An isoleucine on a strand of the target, an HxlR family transcriptional regulator from Bacteroidota, offers its branched, nonpolar side chain to a nanobody's CDR2. The rest of the site spreads over neighboring strands, loops and helices.

Target sequence: MATQVKLSSSNAYNLTVLAASCNVNDILKAISPRWKMQILCKISSGTSQFSRLKDLFPTLSDQILGKRLAELVTEELVIKKQVPGTVPLQTSYIATPKGMALMEIMDQLHEWGEKEW

Starting nanobody: EVQLLESGGGEVQPGGSLRLSCAASGFAVSTDALSWYRQAPGKQREWVSTINADGVTVYAESVKGRFTISRDNAKNTLYLQMSSLRAEDTAVYYCAKFLYSTSSSGTYFRMYWGQGTLVTVKP

Computed backbone of the complex, before any changes:
């Protein structure tokens, strides 16, 4: 059984309560910027460093990658941490619990889309 | 093909310890982010911990300080060392990998899950 984390249970409740308001549209707007969810997906799958993310998206400028990463960090989908034992200290990006919960929702949306869309 | 196989579950008294293993095939654990999840009876599956390719770890608040995620690259295996176990830790534990890849068959976006291993902490 595919089990949603606490965040996706909150999402189901919010959709029910807010049927008369369009909170879902605000969520979709926040996650739809070009590259944003693709970057989160790559971080969630294992790509953790700016230079490696840049290599994966060859048409993505440093400015746009930096902006998307800052948005992900500000929205608490990703955090920056120092890589243990490195000199000089290297930054690594890792998905938060909130980010992983969103990835589970995106996985379900992907599966639905493959079948129905 | 990505496959994940958990082992090491069992019964333990409160305060006890267990180490769970997740044998991986189809990818190298050293290059990926890997996670543990758990599902208690009648409850939603919940995230427990993640380790990324750089060895950086994050934990759910409910397990911080008691559980340690790690990996052994030579054995291609993910571990969860659980200590100070409590009744609320009783659950089926799953290892999971989030994959975004491209092949000749197209682009794949999937969560891969193992079959799970049961941990029971007796009251």
């Amino acid at each position: 059984m595919a089990t949603q984390v606490k965040l996706s249970s909150s999402n189901a409740y919010n959709l029910t309560v807010l049927a008369a308001s369009c909170n879902v549209n605000d969520i979709l707007k926040a996650i739809s910027p070009r590259w944003k969810m693709q970057i989160l997906c790559k971080i969630s799958s294992g790509t953790s460093q700016f230079s490696r993310l840049k290599d994966l998206f060859p048409t993505l400028s440093d400015q746009i990658l930096g902006k998307r990463l800052a948005e992900l960090v500000t929205e608490e989908l990703v955090i920056k941490k120092q890589v243990p034992g490195t000199v000089p200290l290297q930054t690594s990006y890792i998905a938060t619990p909130k980010g992983m919960a969103l990835m589970e929702i995106m996985d379900q949306l992907h599966e639905w889309g493959e079948k129905e869309w | 093909e990505v496959q994940l196989l958990e082992s090491g579950g069992g019964e333990v008294q409160p305060g006890g310890s267990l180490r769970l293993s997740c044998a991986a095939s189809g990818f190298a654990v050293s290059t990926d982010a890997l996670s543990w999840y758990r599902q208690a009876p009648g409850k939603q599956r919940e995230w427990v911990s993640t380790i990324n390719a750089d060895g950086v770890t994050v934990y759910a608040e409910s397990v911080k300080g008691r559980f340690t995620i790690s990996r052994d690259n030579a054995k291609n295996t993910l571990y969860l060392q659980m200590s100070s176990l409590r009744a609320e830790d009783t659950a089926v534990y799953y290892c999971a990998k989030f994959l975004y890849s491209t092949s000749s068959s197209g682009t794949y976006f999937r969560m891969y899950w193992g079959q799970g291993t049961l941990v029971t902490v007796k009251p």

All structures and binding outcomes here are predicted rather than measured. Numbering runs sequentially along each chain, not by an antibody scheme.

That isoleucine, target I94, meets binder T50, N52, V56 and V58, while binder N52 and D54 form hydrogen bonds nearby. CDR3 lays F98, Y100 and F109 against the target's helices. Each variant is made from, and compared with, the baseline: the best design so far.

## Variant 1: S35G+D54Q

S35G+D54Q underperforms in silico. Binder D54 hydrogen-bonds to target S48, Q49 and S92, and the longer, neutral glutamine loses the Q49 bond and contact with V83. Glycine in CDR1 removes a faint touch on target M100. Either replacement could be responsible.

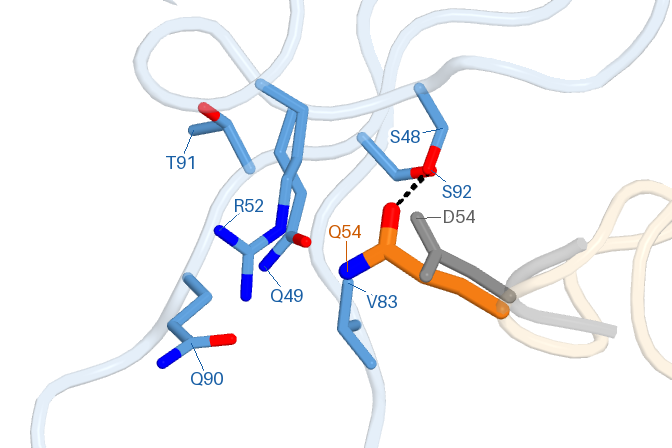
D54Q near target S48, Q49 and S92, with the old side chain gray, the new one orange and target residues blue. Dashes in these pictures mark polar contacts in a single prediction; the text counts only contacts that most of the models share.

## Variant 2: D32E+Y108R

D32E+Y108R is expected to enhance affinity and becomes the baseline. In CDR3, Y108 has no steady partner, whereas arginine forms a salt bridge with target E111. Binder position 32 only grazes target S45 and G46 either way. The charge pair is the likelier explanation, though it is not isolated.

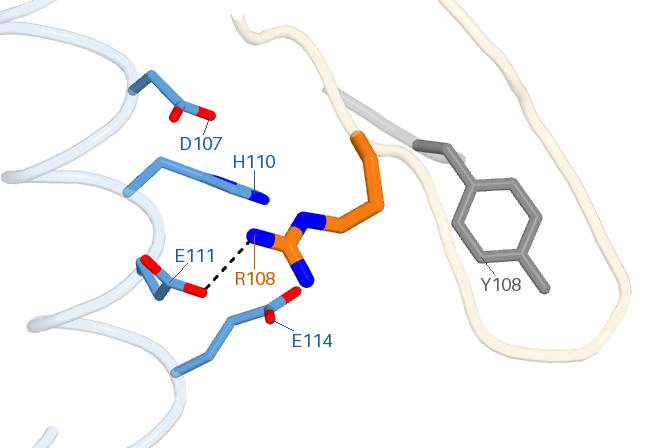
Y108R beside target D107, H110, E111 and E114.

## Variant 3: E32N+F109K

With E32N+F109K, the modelled interface deteriorates. Binder F109 rests against target C41, M106, D107 and H110, while lysine finds no lasting contact, suggesting that this partly nonpolar patch prefers a ring to a charge. Binder position 32 stays peripheral, and a new salt bridge from binder R108 to target D107 does not compensate.

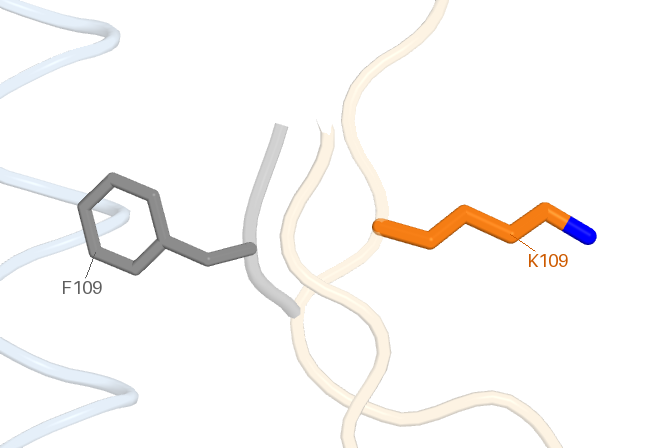
F109K, with the old binder laid onto the new pose and no target residue close enough to draw.

## Variant 4: F98R+R110K

The calculation disfavors F98R+R110K. Binder R98 gains a salt bridge with target D107 but loses phenylalanine's contact with C41. Also in CDR3, K110 meets target D107 more lightly than arginine does, and F109 leaves target M106. The lost packing may outweigh the added charge pair.

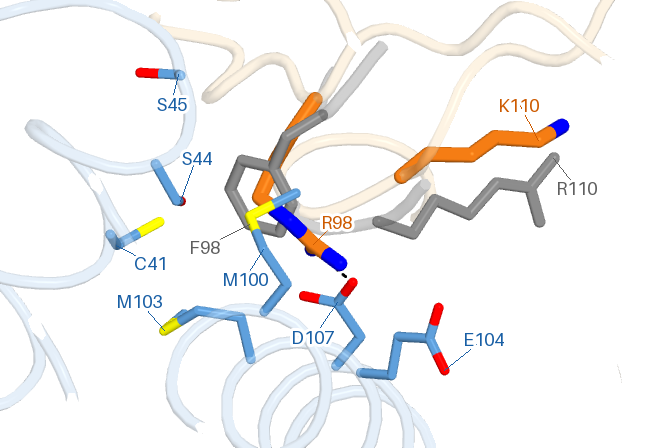
F98R+R110K near target C41, S44, M103 and D107.

## Variant 5: D54E

D54E is expected to reduce affinity sharply. Glutamate keeps the charge and the hydrogen bonds to target S48 and S92, but drops the bond to Q49. Elsewhere, binder R108 gains contact with target H110. Charge alone seems insufficient here: an extra methylene probably misplaces the carboxylate.

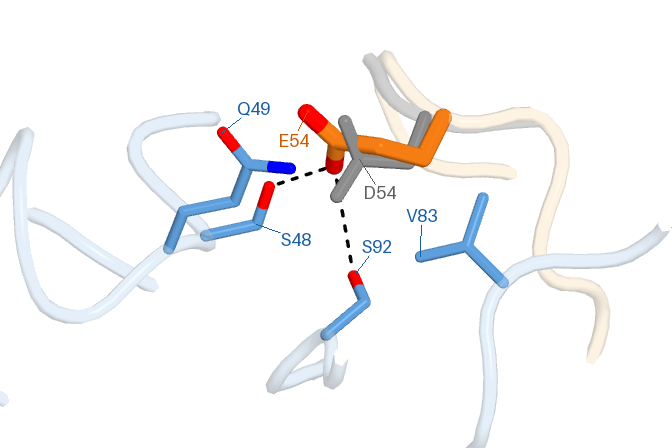
D54E among target S48, Q49, V83 and S92.

## Variant 6: D54N

D54N underperforms the baseline in silico. Asparagine is about the size of aspartate and still bonds to target S48 and S92, yet loses Q49. Read alongside glutamate, this suggests that both the short reach and the carboxylate matter.

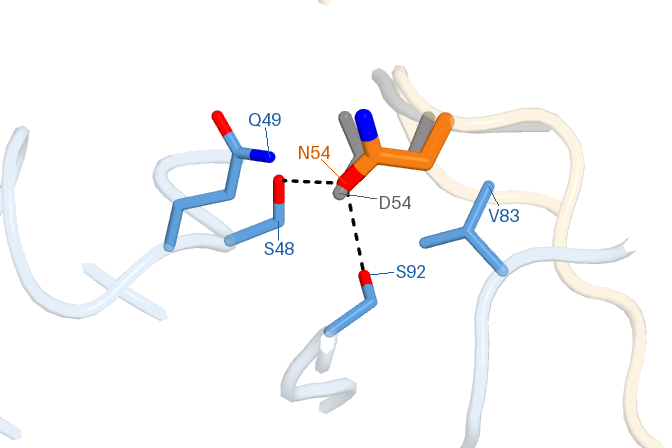
D54N among target S48, Q49, V83 and S92.

## Variant 7: E32Y

E32Y leaves the modelled interface about as good as before and is not kept. Tyrosine, like glutamate, only skims target S45 and G46, so this CDR1 position appears tolerant. Binder R108 adds a salt bridge to target D107 without evident benefit.

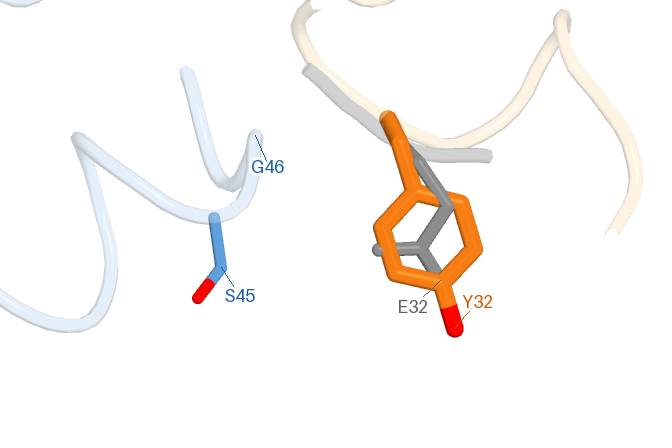
E32Y beside target S45 and G46.

## Variant 8: N52I+F109R

N52I+F109R is strongly disfavored by the calculation. No reliable bound arrangement emerges, so new contacts cannot be read. Isoleucine's side chain cannot supply binder N52's hydrogen bonds to target S92 and the Y93 backbone, and arginine replaces a well-seated ring with a charge. Either or both could be at fault.

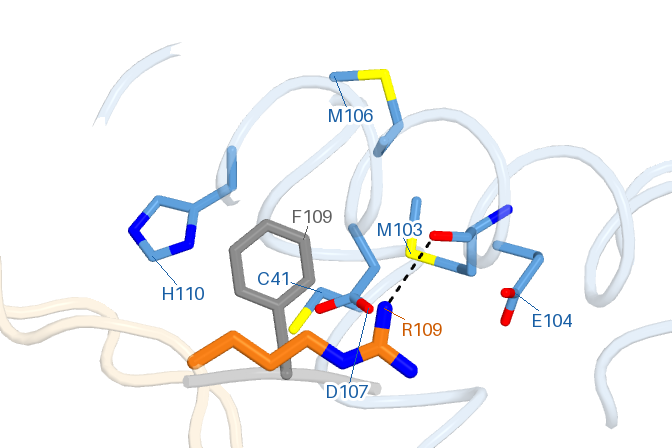
F109R with target C41, M106, D107 and H110.

## Variant 9: A33Y

A33Y is expected to reduce affinity. The CDR1 alanine makes a backbone-to-backbone hydrogen bond with target S45. Tyrosine trades this for a bond to the A95 backbone and contact with target S44, I94, A95 and M100, while binder F109 loses target M106. The bulky ring may shift the binder, so added contacts need not help.

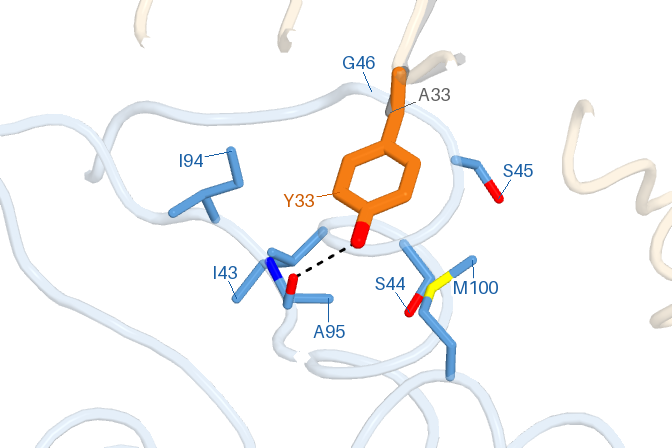
A33Y near target S44, S45, I94, A95 and M100.

## Variant 10: D54Y

The modelled interface deteriorates markedly with D54Y. Tyrosine lies against target S48, Q49 and V83 and bonds to Q49, but forfeits the S48 and S92 bonds. Binder N52 also loses its bond to the target Y93 backbone, suggesting that the ring disrupts the surrounding polar network.

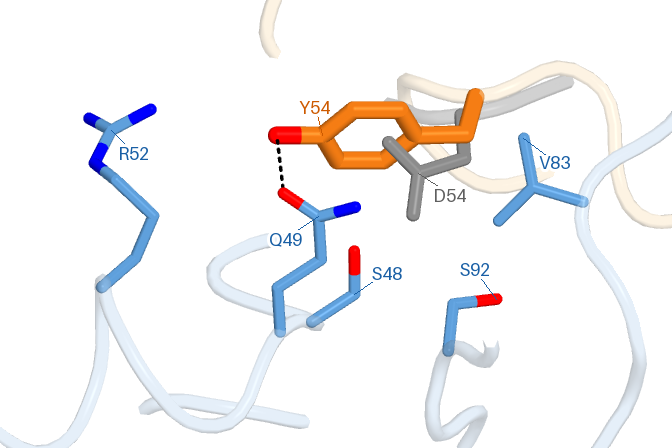
D54Y near target S48, Q49, V83 and S92.

## Variant 11: R108Y+R110K

R108Y+R110K underperforms in silico. The salt bridge from binder R108 to target E111 disappears, as does binder R110's contact with target D107, and neither new residue finds a stable partner. Binder V58 gains target I79, but arginine's hold on the acidic helix plausibly matters more.

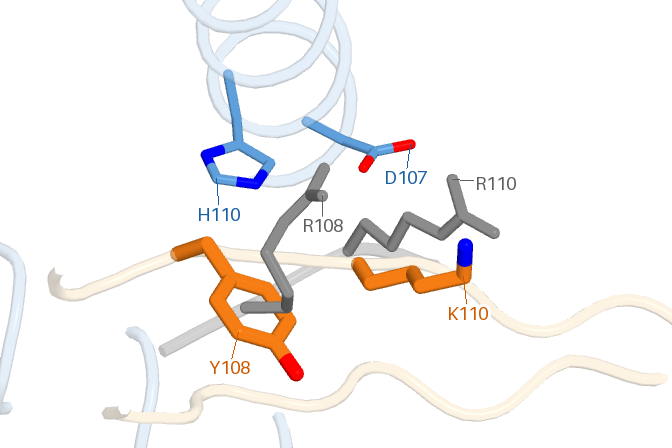
R108Y+R110K near target D107 and H110, with the old binder laid onto the new pose.

## Variant 12: N52Q

The calculation heavily disfavors N52Q. The binder can no longer be placed with confidence, although the amide has only moved one methylene outward. Asparagine's bonds to target S92 and the Y93 backbone probably depend on its exact reach.

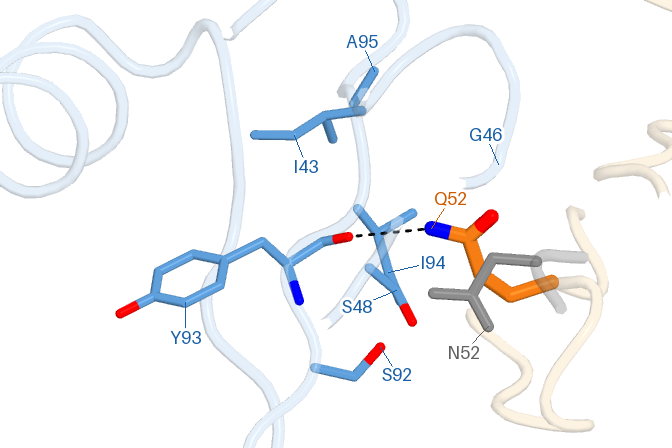
N52Q with target S92, Y93 and I94.

## Variant 13: A53P

A53P performs about level with the baseline in silico and is not carried forward. Proline in CDR2 firms up a marginal contact with target G46. Meanwhile, target S92 loses its bond to binder N52 and its packing with D54, but gains binder V56. These shifts may cancel out.

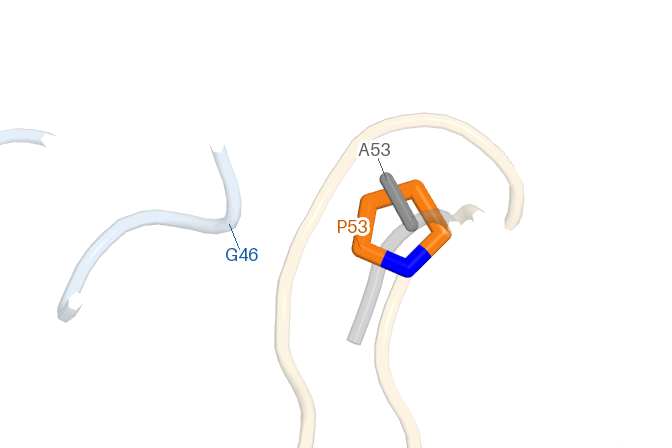
A53P beside target G46.

## Variant 14: V56Q+R108Y

V56Q+R108Y is expected to reduce affinity greatly. Binder Y108 leans on target H110 in place of the E111 salt bridge, and binder F109 loses target D107. Gains at binder A33, Y37 and M111 do not make up for the changes. In CDR2, glutamine touches target K81 just as valine does, so the contacts do not fully explain the size of the drop.

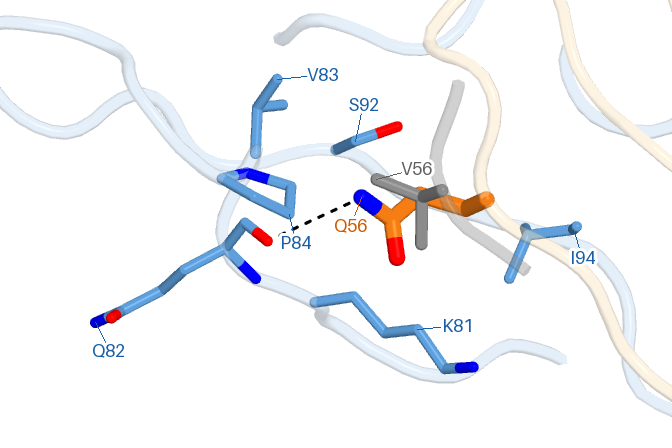
V56Q near target K81, V83, S92 and I94.

## Variant 15: N52V+F98S

N52V+F98S underperforms by a wide margin in silico. Valine retains contact with target I94 but not the S92 and Y93 bonds. Serine bonds to the target S44 backbone but gives up the ring's coverage of C41, S44, S45 and M103. Neighboring contacts rearrange too, and the polar and nonpolar losses cannot be separated.

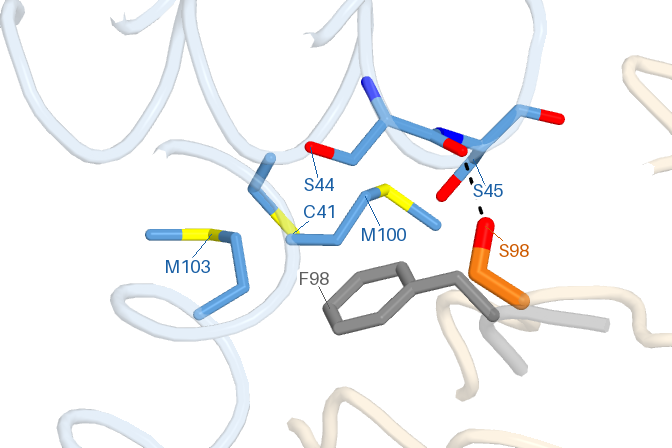
F98S near target C41, S44, S45 and M103.

## Variant 16: V58L

With V58L, the modelled interface improves, giving a new baseline. Leucine in CDR2 keeps valine's contact with target I94 and also reaches I79, probably burying more nonpolar strand surface. Binder R108 again bridges to target D107, but that also occurs in variants that bring no gain.

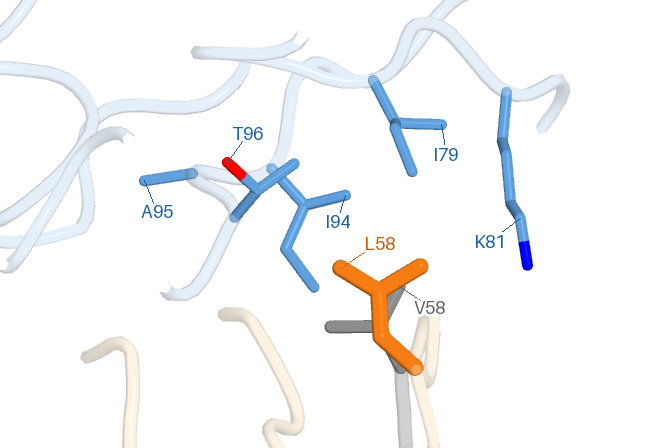
V58L beside target I79, K81 and I94.

## Variant 17: E32S+A33Q

E32S+A33Q outperforms the baseline in silico and is kept. In this baseline, binder A33 only brushes target S44, S45 and G46, whereas glutamine settles against A95 and bonds to its backbone. Binder K97 gains a bond to the target S45 backbone, and binder F98 gains contact with target C41.

Binder position 32 stays marginal, making glutamine the likelier contributor, though it is not tested alone. Tyrosine makes the A95 bond too, so glutamine's advantage may be reaching it with less bulk.

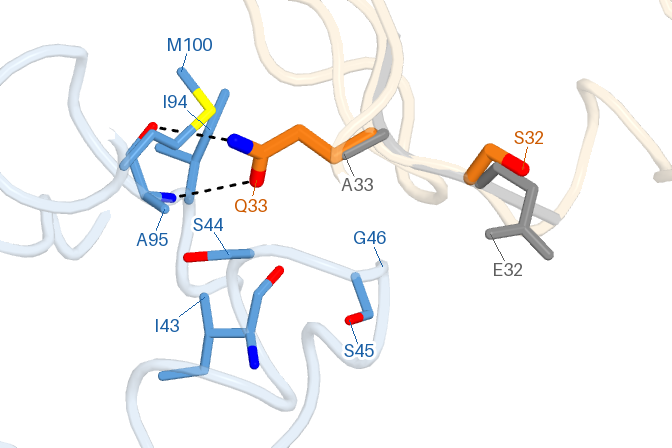
E32S+A33Q near target S44, S45, G46 and A95.

## What this target wants

The best design overall carries D32S+A33Q+V58L+Y108R relative to the start, and far outperforms it in silico, with a confidently predicted interface.

Final nanobody: EVQLLESGGGEVQPGGSLRLSCAASGFAVSTSQLSWYRQAPGKQREWVSTINADGVTLYAESVKGRFTISRDNAKNTLYLQMSSLRAEDTAVYYCAKFLYSTSSSGTRFRMYWGQGTLVTVKP

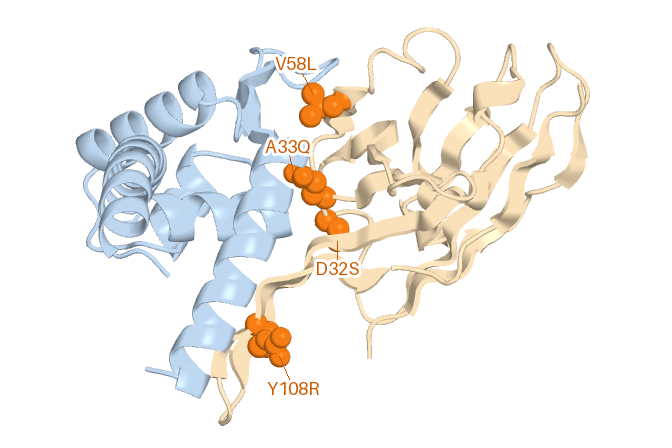
The whole final complex, with the target pale blue, the binder pale orange and side chains that differ from the start as orange spheres.

The predictions favor short, precisely placed polar side chains in CDR2: N52 for target S92 and the Y93 backbone, and D54 for target S48, Q49 and S92. Beside them, binder T50, V56 and L58 cover target I94, with leucine extending to I79.

In CDR3, they favor aromatic F98 and F109 against the helical surface around target C41, M103 and M106, and R108 facing the target's acidic D107 and E111. In CDR1, a slender polar side chain at 33 appears to suit the target A95 backbone, while 32 seems permissive.

The calculations argue against lengthening binder residues 52 or 54, neutralizing 54, or placing a bulky ring at 33. On the weaker evidence of paired replacements, they also discourage removing the rings at 98 and 109, putting glutamine at 56, or giving up arginine at 108.